The target is a PTS EIIA type-2 domain-containing protein from Klebsiella pneumoniae.

Target sequence: MPQAQHISLTNFLDSGLYTSLTERLVAAQRHIDNEVKVTDSLKDSFDDTNNNLFQLGADNIFLGRKAATKEEAIRFAGEQLVKGGYVEPEYVQAMLDREKLTSTYLGESIAVPHGTIEAKDRVLKTGVVFCQYPEGVRFGEEEDEVARLVIGIAARNNEHIQVITSLTNALDDETVIERLAKTTSVDEVLALLNK

Starting binder sequence: SRRSRRLRRLFKEASRVLEDAESDEERVRLIVRYAAQQLVEARSSGIPEEEAIEILVRIASVLFTLPEDEAREIIEELRDAVRRSQ

Predicted starting complex, target first:
Amino acid sequence: MPQAQHISLTNFLDSGLYTSLTERLVAAQRHIDNEVKVTDSLKDSFDDTNNNLFQLGADNIFLGRKAATKEEAIRFAGEQLVKGGYVEPEYVQAMLDREKLTSTYLGESIAVPHGTIEAKDRVLKTGVVFCQYPEGVRFGEEEDEVARLVIGIAARNNEHIQVITSLTNALDDETVIERLAKTTSVDEVLALLNK
Amino acid sequence: SRRSRRLRRLFKEASRVLEDAESDEERVRLIVRYAAQQLVEARSSGIPEEEAIEILVRIASVLFTLPEDEAREIIEELRDAVRRSQ
């Protein structure tokens, strides 16, 4: 295993939090079945409507692309992140390396390639590149893990999860995903993602 | 496919759970709790436990940038802990 992957796992486990909280959370979970606690604690949250895609402008949108492999799609996304000033050139290989660890396919035609934790110092500013593949690119081992929306992510510090949660919220609706996968209009992409 | 839609739905739920977290420690707590809840629900809802594990492995790997085998180790340890609590 590369040393960088071991360091990431070590930081996660070195908090002591994994083991201690896992045992405590499992104990707390035992009582959920005995009590009428709504797992649907969806509470009225007024923040669910925020579109928080960082720095998405027309220069970050690339429609009508084709790729034979996910590696071609990931390399393109990384190169656009370099050209946009989001990352140093070494980040492209970091994105390829990261995808080898496990697929970044999120379901429903969406993949979110990004770099390894060790490459975070190569990120100059947080942002995304939106790359549309109308005919799809295989992003996983299952035959239906085909991405039509390949969204490359560069995130500083701990903004990685915030970017992903913003993307998840913007891509909540299956009809929005279908329009994004088929549109030829950059303005439509901006309108759908910034609404 | 049904698996792809389920992956997307669970990813959205996990992302929402993390939305207000302010530290990596809190994010770990929230994801471990969320994953445990999903493993309990899979047993009661008829979703194959193996499918739930595969989906949770993907979620953890993407959110925390973990290698698949490391994410799997965490999720399977959690699955075993959930089973012991029954």
């Amino acid at each position: 295993m590369p040393q960088a992957q071991h360091i990431s796992l070590t930081n996660f486990l070195d908090s002591g939090l994994y083991t201690s909280l896992t045992e405590r959370l499992v104990a707390a979970q035992r009582h959920i079945d005995n009590e009428v606690k709504v797992t649907d604690s969806l509470k009225d949250s007024f923040d669910d409507t925020n579109n928080n895609l960082f720095q998405l402008g027309a220069d970050n949108i690339f429609l009508g692309r084709k790729a034979a492999t996910k590696e071609e799609a990931i390399r393109f996304a990384g190169e656009q992140l370099v050209k946009g000033g989001y990352v140093e050139p070494e980040y492209v290989q970091a994105m390829l390396d990261r995808e080898k660890l496990t697929s970044t396919y999120l379901g429903e035609s969406i993949a979110v390639p990004h770099g390894t934790i060790e490459a975070k110092d190569r990120v100059l500013k947080t942002g995304v590149v939106f790359c549309q593949y109308p005919e799809g690119v295989r992003f996983g081992e299952e035959e239906d893990e085909v991405a039509r929306l390949v969204i490359g992510i560069a995130a500083r510090n701990n903004e990685h999860i915030q970017v992903i949660t913003s993307l998840t919220n913007a891509l909540d609706d299956e009809t929005v995903i279908e329009r994004l996968a088929k549109t030829t209009s950059v303005d439509e992409v901006l309108a759908l993602l910034n609404k | 496919s049904r698996r792809s839609r389920r992956l997307r739905r669970l990813f959205k739920e996990a992302s929402r759970v993390l939305e207000d977290a302010e530290s990596d420690e809190e994010r770990v707590r929230l994801i471990v709790r969320y994953a445990a809840q999903q493993l309990v629900e899979a047993r009661s809802s008829g979703i194959p436990e193996e499918e739930a594990i595969e989906i949770l492995v993907r979620i953890a790997s993407v959110l925390f940038t973990l290698p698949e085998d490391e994410a799997r180790e965490i999720i399977e340890e959690l699955r075993d802990a959930v089973r012991r609590s029954q």

All structures and binding effects described here are predicted by computation and have not been measured experimentally.

The mutant S1W+L18N is inferior by the score to the starting binder, which remains the current lead. At the binder's N-terminus, Ser1 lies against target Asp144 and hydrogen-bonds to it, whereas tryptophan keeps only a backbone hydrogen bond. In helix 1, Asn18 meets target Ile161 more fully than leucine does, but may suit this nonpolar neighbor poorly.

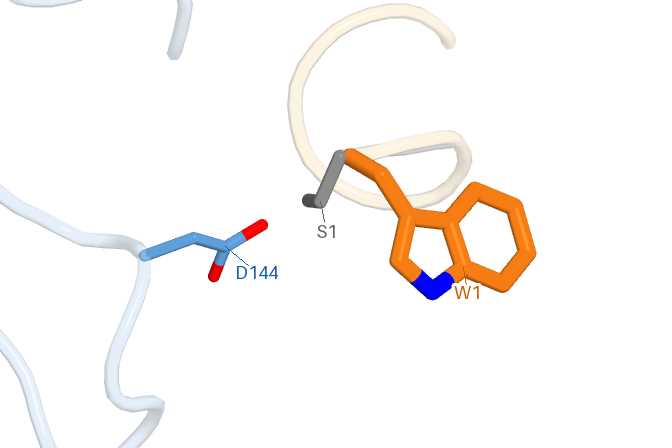
S1W near target Asp144, with the old binder superposed on the new pose; in close-ups, old side chains are gray, new ones orange and target residues blue. Here and below, any dashes link polar atoms that lie close in one sampled model; the description keeps to bonds found in a majority of the models.

K12R+V32L is superior by the score and becomes the current lead. In helix 1, Arg12 still touches target Asp172 but lacks the lysine's salt bridge, which binder Arg16 now supplies. In helix 2, Val32 only grazes the target, while the longer leucine reaches target Tyr18, Leu21 and Thr22. Filling this largely hydrophobic patch plausibly helps, although neither mutation is tested alone.

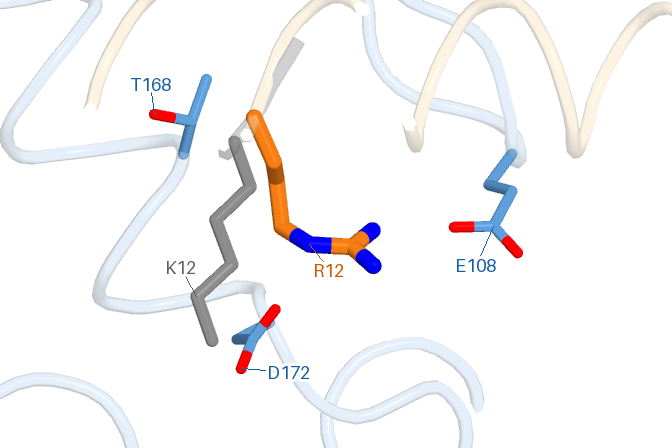
K12R with target Glu108, Thr168 and Asp172.

A81F, in helix 4, is also superior and is carried forward. Alanine touches target Phe12 and Leu17; phenylalanine keeps both and extends to Asn11 and Ser15. The ring probably buries nonpolar surface that a methyl group leaves uncovered.

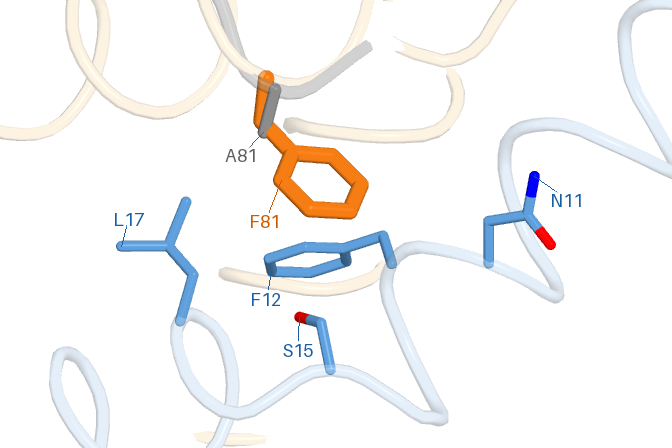
A81F with target Asn11, Phe12, Ser15 and Leu17.

F11L+E77R is far inferior to the current lead. Leu11, in helix 1, retains the phenylalanine's contact with target Leu106. In helix 4, Glu77 forms a salt bridge with target Arg24, whereas arginine rests on Leu17 and brings a like charge near Arg24. Repulsion, the smaller side chain at 11, or both may be responsible.

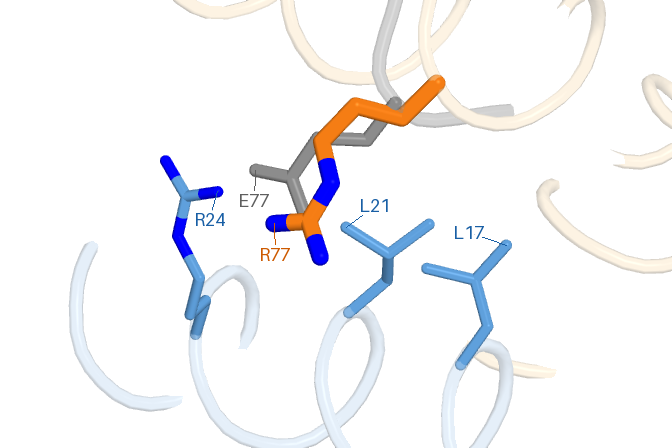
E77R with target Leu17, Leu21 and Arg24.

By the score, F11L+R27K+R29D is likewise far inferior. Leu11 again touches target Leu106. In helix 2, Arg27 lies against target Ile161 and Gln162, but lysine merely brushes Ile161. Asp29 still contacts and hydrogen-bonds to target Tyr18, but loses the arginine's reach to Thr22. The shorter side chains may cover too little surface.

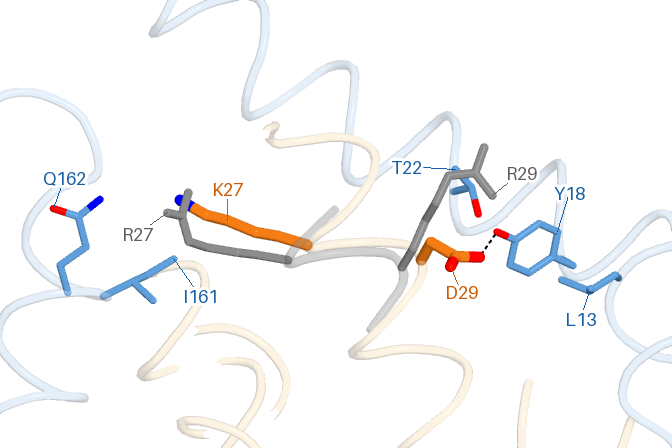
R29D and R27K with target Leu13, Tyr18, Thr22, Ile161 and Gln162.

S4Y+R8M+F81Y is inferior and is not kept. In helix 1, Tyr4 trades the serine's hydrogen bonds to target Tyr105 and Glu108 for broader packing and a bond to Glu145. Met8 cannot reproduce the arginine's hydrogen bonds to the target backbone at Thr168 and Leu171, a plausible cost. Tyr81 bonds to the backbone of target Asn11 and Phe12 but packs less widely than phenylalanine.

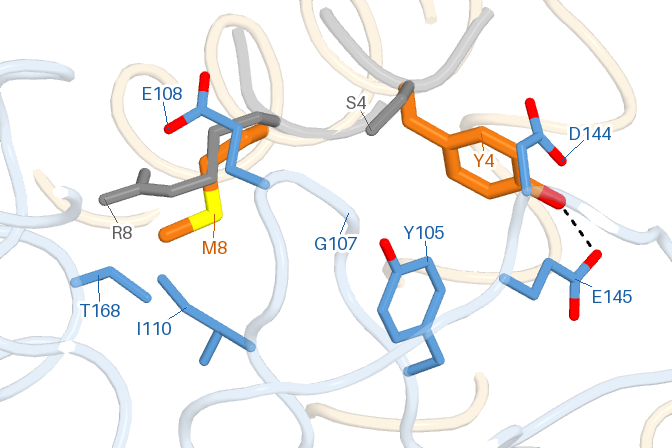
R8M and S4Y with target Tyr105, Gly107, Glu108, Asp144, Glu145 and Thr168.

The combination R27K+F81M proves far inferior. Lys27 has no stable target contact, forfeiting Ile161 and Gln162. Met81 keeps target Phe12 and Leu17 and adds Leu21, but gives up Asn11 and Ser15. Both mutants containing R27K fare badly, suggesting a preference for arginine, though accompanying mutations could explain either result.

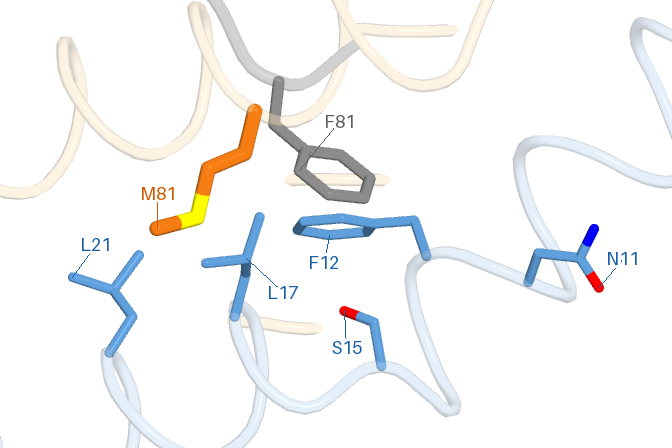
F81M with target Asn11, Phe12, Ser15, Leu17 and Leu21.

S85D leaves the score essentially unchanged and is not adopted. Near the end of helix 4, serine skims target Ser8, while aspartate touches and hydrogen-bonds to Asn11. Such a peripheral bond may do little more than replace bonds to water.

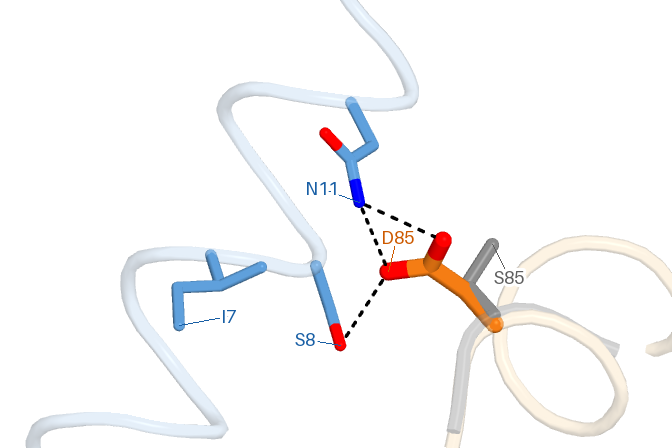
S85D with target Ile7, Ser8 and Asn11.

V40L+T65I+V82L is superior by the score and takes over as the current lead. In helix 2, Leu40 extends the valine's contact with target Gln5 to Ser8 and Leu9. In the loop after helix 3, Ile65 loses the threonine's hydrogen bond to target His160 but contacts that residue, His114 and Thr116, while retaining Arg98 and Ile117. Leu82, in helix 4, lightly touches target Ser8 and Phe12, where valine has no steady partner. Added nonpolar packing is the likely benefit, with individual contributions unresolved.

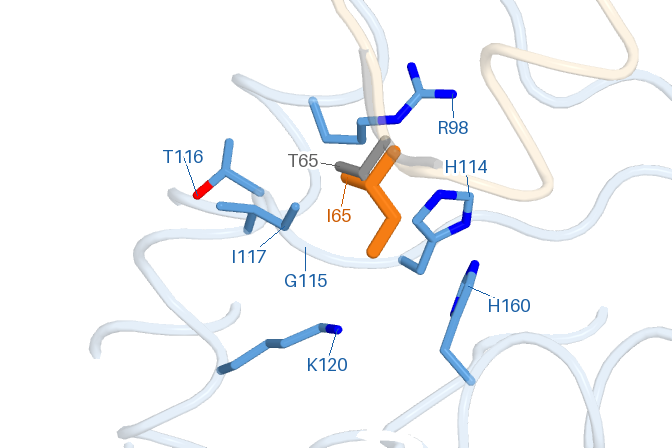
T65I with target Arg98, His114, Thr116, Ile117 and His160.

With S15A, the score is about level, so the current lead stands. Serine and alanine at this helix 1 position both sit against target Thr165 and Thr168, suggesting that the hydroxyl is dispensable.

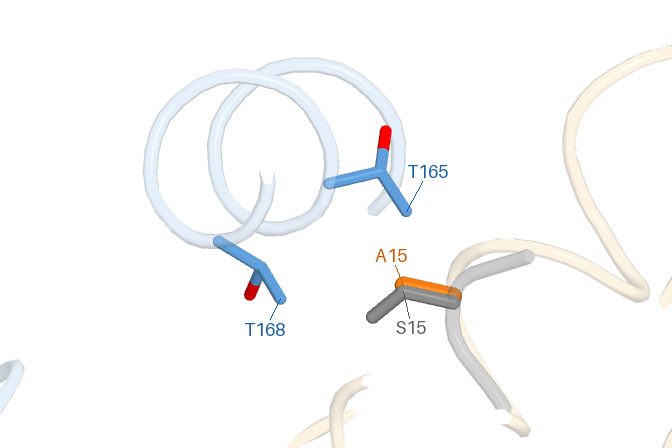
S15A with target Thr165 and Thr168.

S4D also makes no appreciable difference and is left out. Aspartate preserves the serine's hydrogen bond to the backbone of target Glu108, adds one to Tyr105, and touches Tyr105 and Gly107. Its negative charge lies near target Asp144, which may cancel these gains.

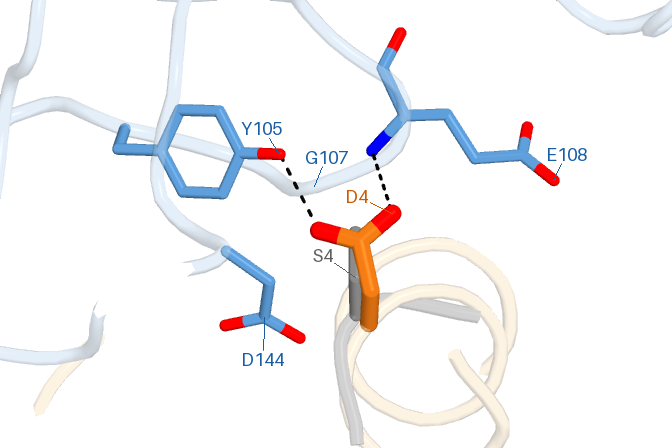
S4D with target Tyr105, Gly107, Glu108 and Asp144.

E77A+L82N is far inferior by the score. Ala77 touches target Leu17 and surrenders the salt bridge with Arg24, although binder Glu73 takes it over. Asn82 replaces the leucine's light contacts with a hydrogen bond to target Ser8. A polar group may be unfavorable near target Phe12, but the two effects cannot be separated.

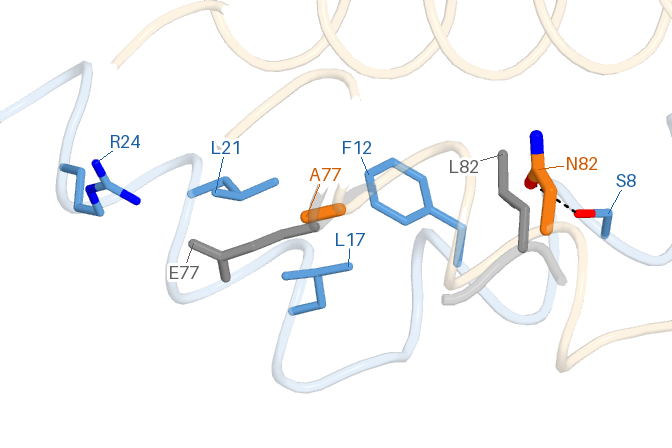
E77A and L82N with target Ser8, Phe12, Leu17, Leu21 and Arg24.

The mutant E41R+F64R+L66R is far inferior as well. Position 41, in helix 2, is marginal to the interface with either residue. In helix 3, Phe64 rests against target Leu25, Gln29 and Ile161; arginine abandons these for Ile117, His160 and the Gly115 backbone. In the following loop, Arg66 keeps the leucine's contact with target Leu25 and adds Ala28. Losing the ring and placing charges beside hydrophobic residues are both plausible penalties.

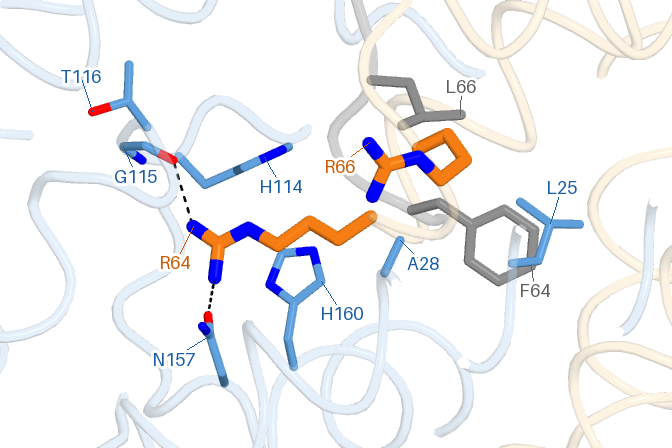
F64R and L66R with target Leu25, Ala28, His114, Gly115, Thr116 and His160.

For E77T, the score is comparable to that of the current lead, which is retained. Threonine contacts target Leu17, and the salt bridge to Arg24 again passes to binder Glu73. Glutamate at 77 therefore appears replaceable.

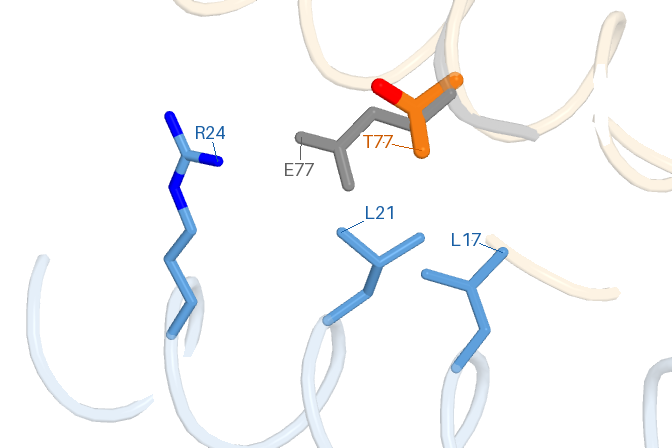
E77T with target Leu17, Leu21 and Arg24.

F64V is far inferior by the score. Valine preserves the backbone hydrogen bond to target Gln29 but loses the ring's packing against Leu25, Gln29 and Ile161. This single mutation suggests that Phe64 is an anchor bridging two target helices, consistent with the result for the mutant containing F64R.

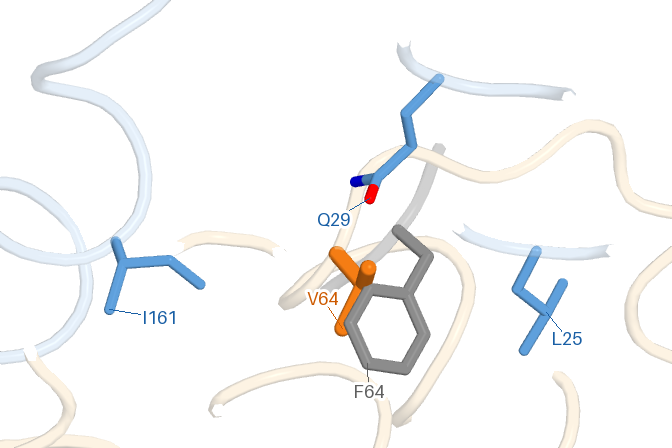
F64V with target Leu25, Gln29 and Ile161.

E77F yields a far inferior design. Like threonine, phenylalanine exchanges the salt bridge for contact with target Leu17, while binder Glu73 pairs with Arg24. The contacts do not explain the different outcomes, though the ring may be too bulky here.

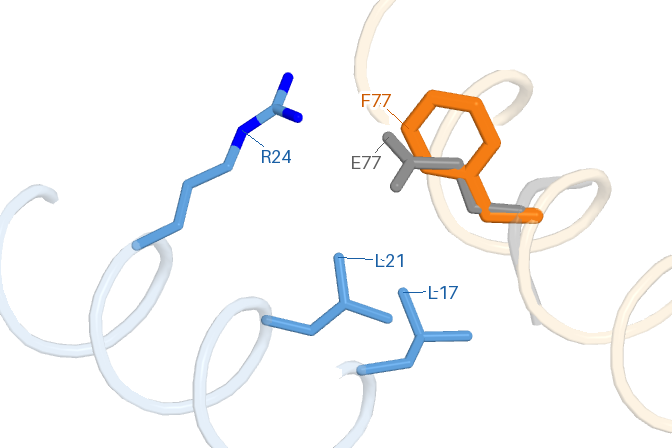
E77F with target Leu17, Leu21 and Arg24.

L18A+E25V is far inferior and is discarded. In the current lead, Leu18 of helix 1 grazes target Ile161, and Glu25 of helix 2 lies against target Val26. The mutant's placement cannot be predicted reliably, so its contacts and the cause of the decline remain unknown.

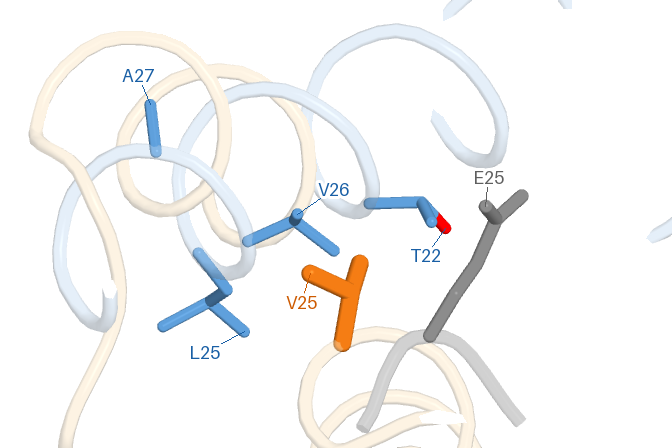
E25V with target Thr22, Leu25, Val26 and Ala27, the mutant superposed on the earlier design's pose.

The best design overall carries K12R+V32L+V40L+T65I+A81F+V82L. It is far superior by the score to the starting binder, and its interface is predicted with confidence.

Final binder sequence: SRRSRRLRRLFREASRVLEDAESDEERVRLILRYAAQQLLEARSSGIPEEEAIEILVRIASVLFILPEDEAREIIEELRDFLRRSQ

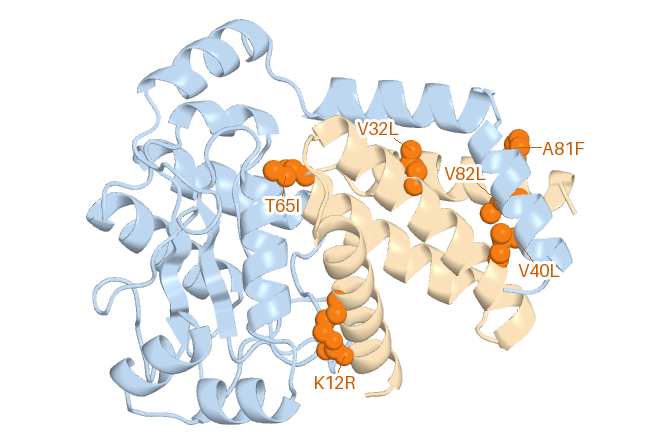
The final complex, with the target pale blue, the binder pale orange and side chains that differ from the start as orange spheres.

The predictions favor a binder that covers the target's N-terminal helices with substantial hydrophobic side chains. The clearest evidence is for phenylalanine at binder position 81, against target Phe12 and Leu17, and at 64, between target Leu25 and Ile161. Leucines at binder positions 32, 40 and 82 and isoleucine at 65, beside target Ile117 and His160, are supported only in combination. So is retaining binder Phe11 against target Leu106, Arg27 against Ile161, and Arg8 for its hydrogen bonds to the target backbone.

Binder positions 4 and 85 tolerate aspartate, and 15 tolerates alanine, without predicted gain. Position 77, near target Arg24, accepts glutamate or threonine but not phenylalanine; arginine and alanine there occur only in far inferior combinations. The predictions argue against shrinking the aromatic anchors, placing charged or polar groups at hydrophobic contacts, and relying on extra peripheral hydrogen bonds.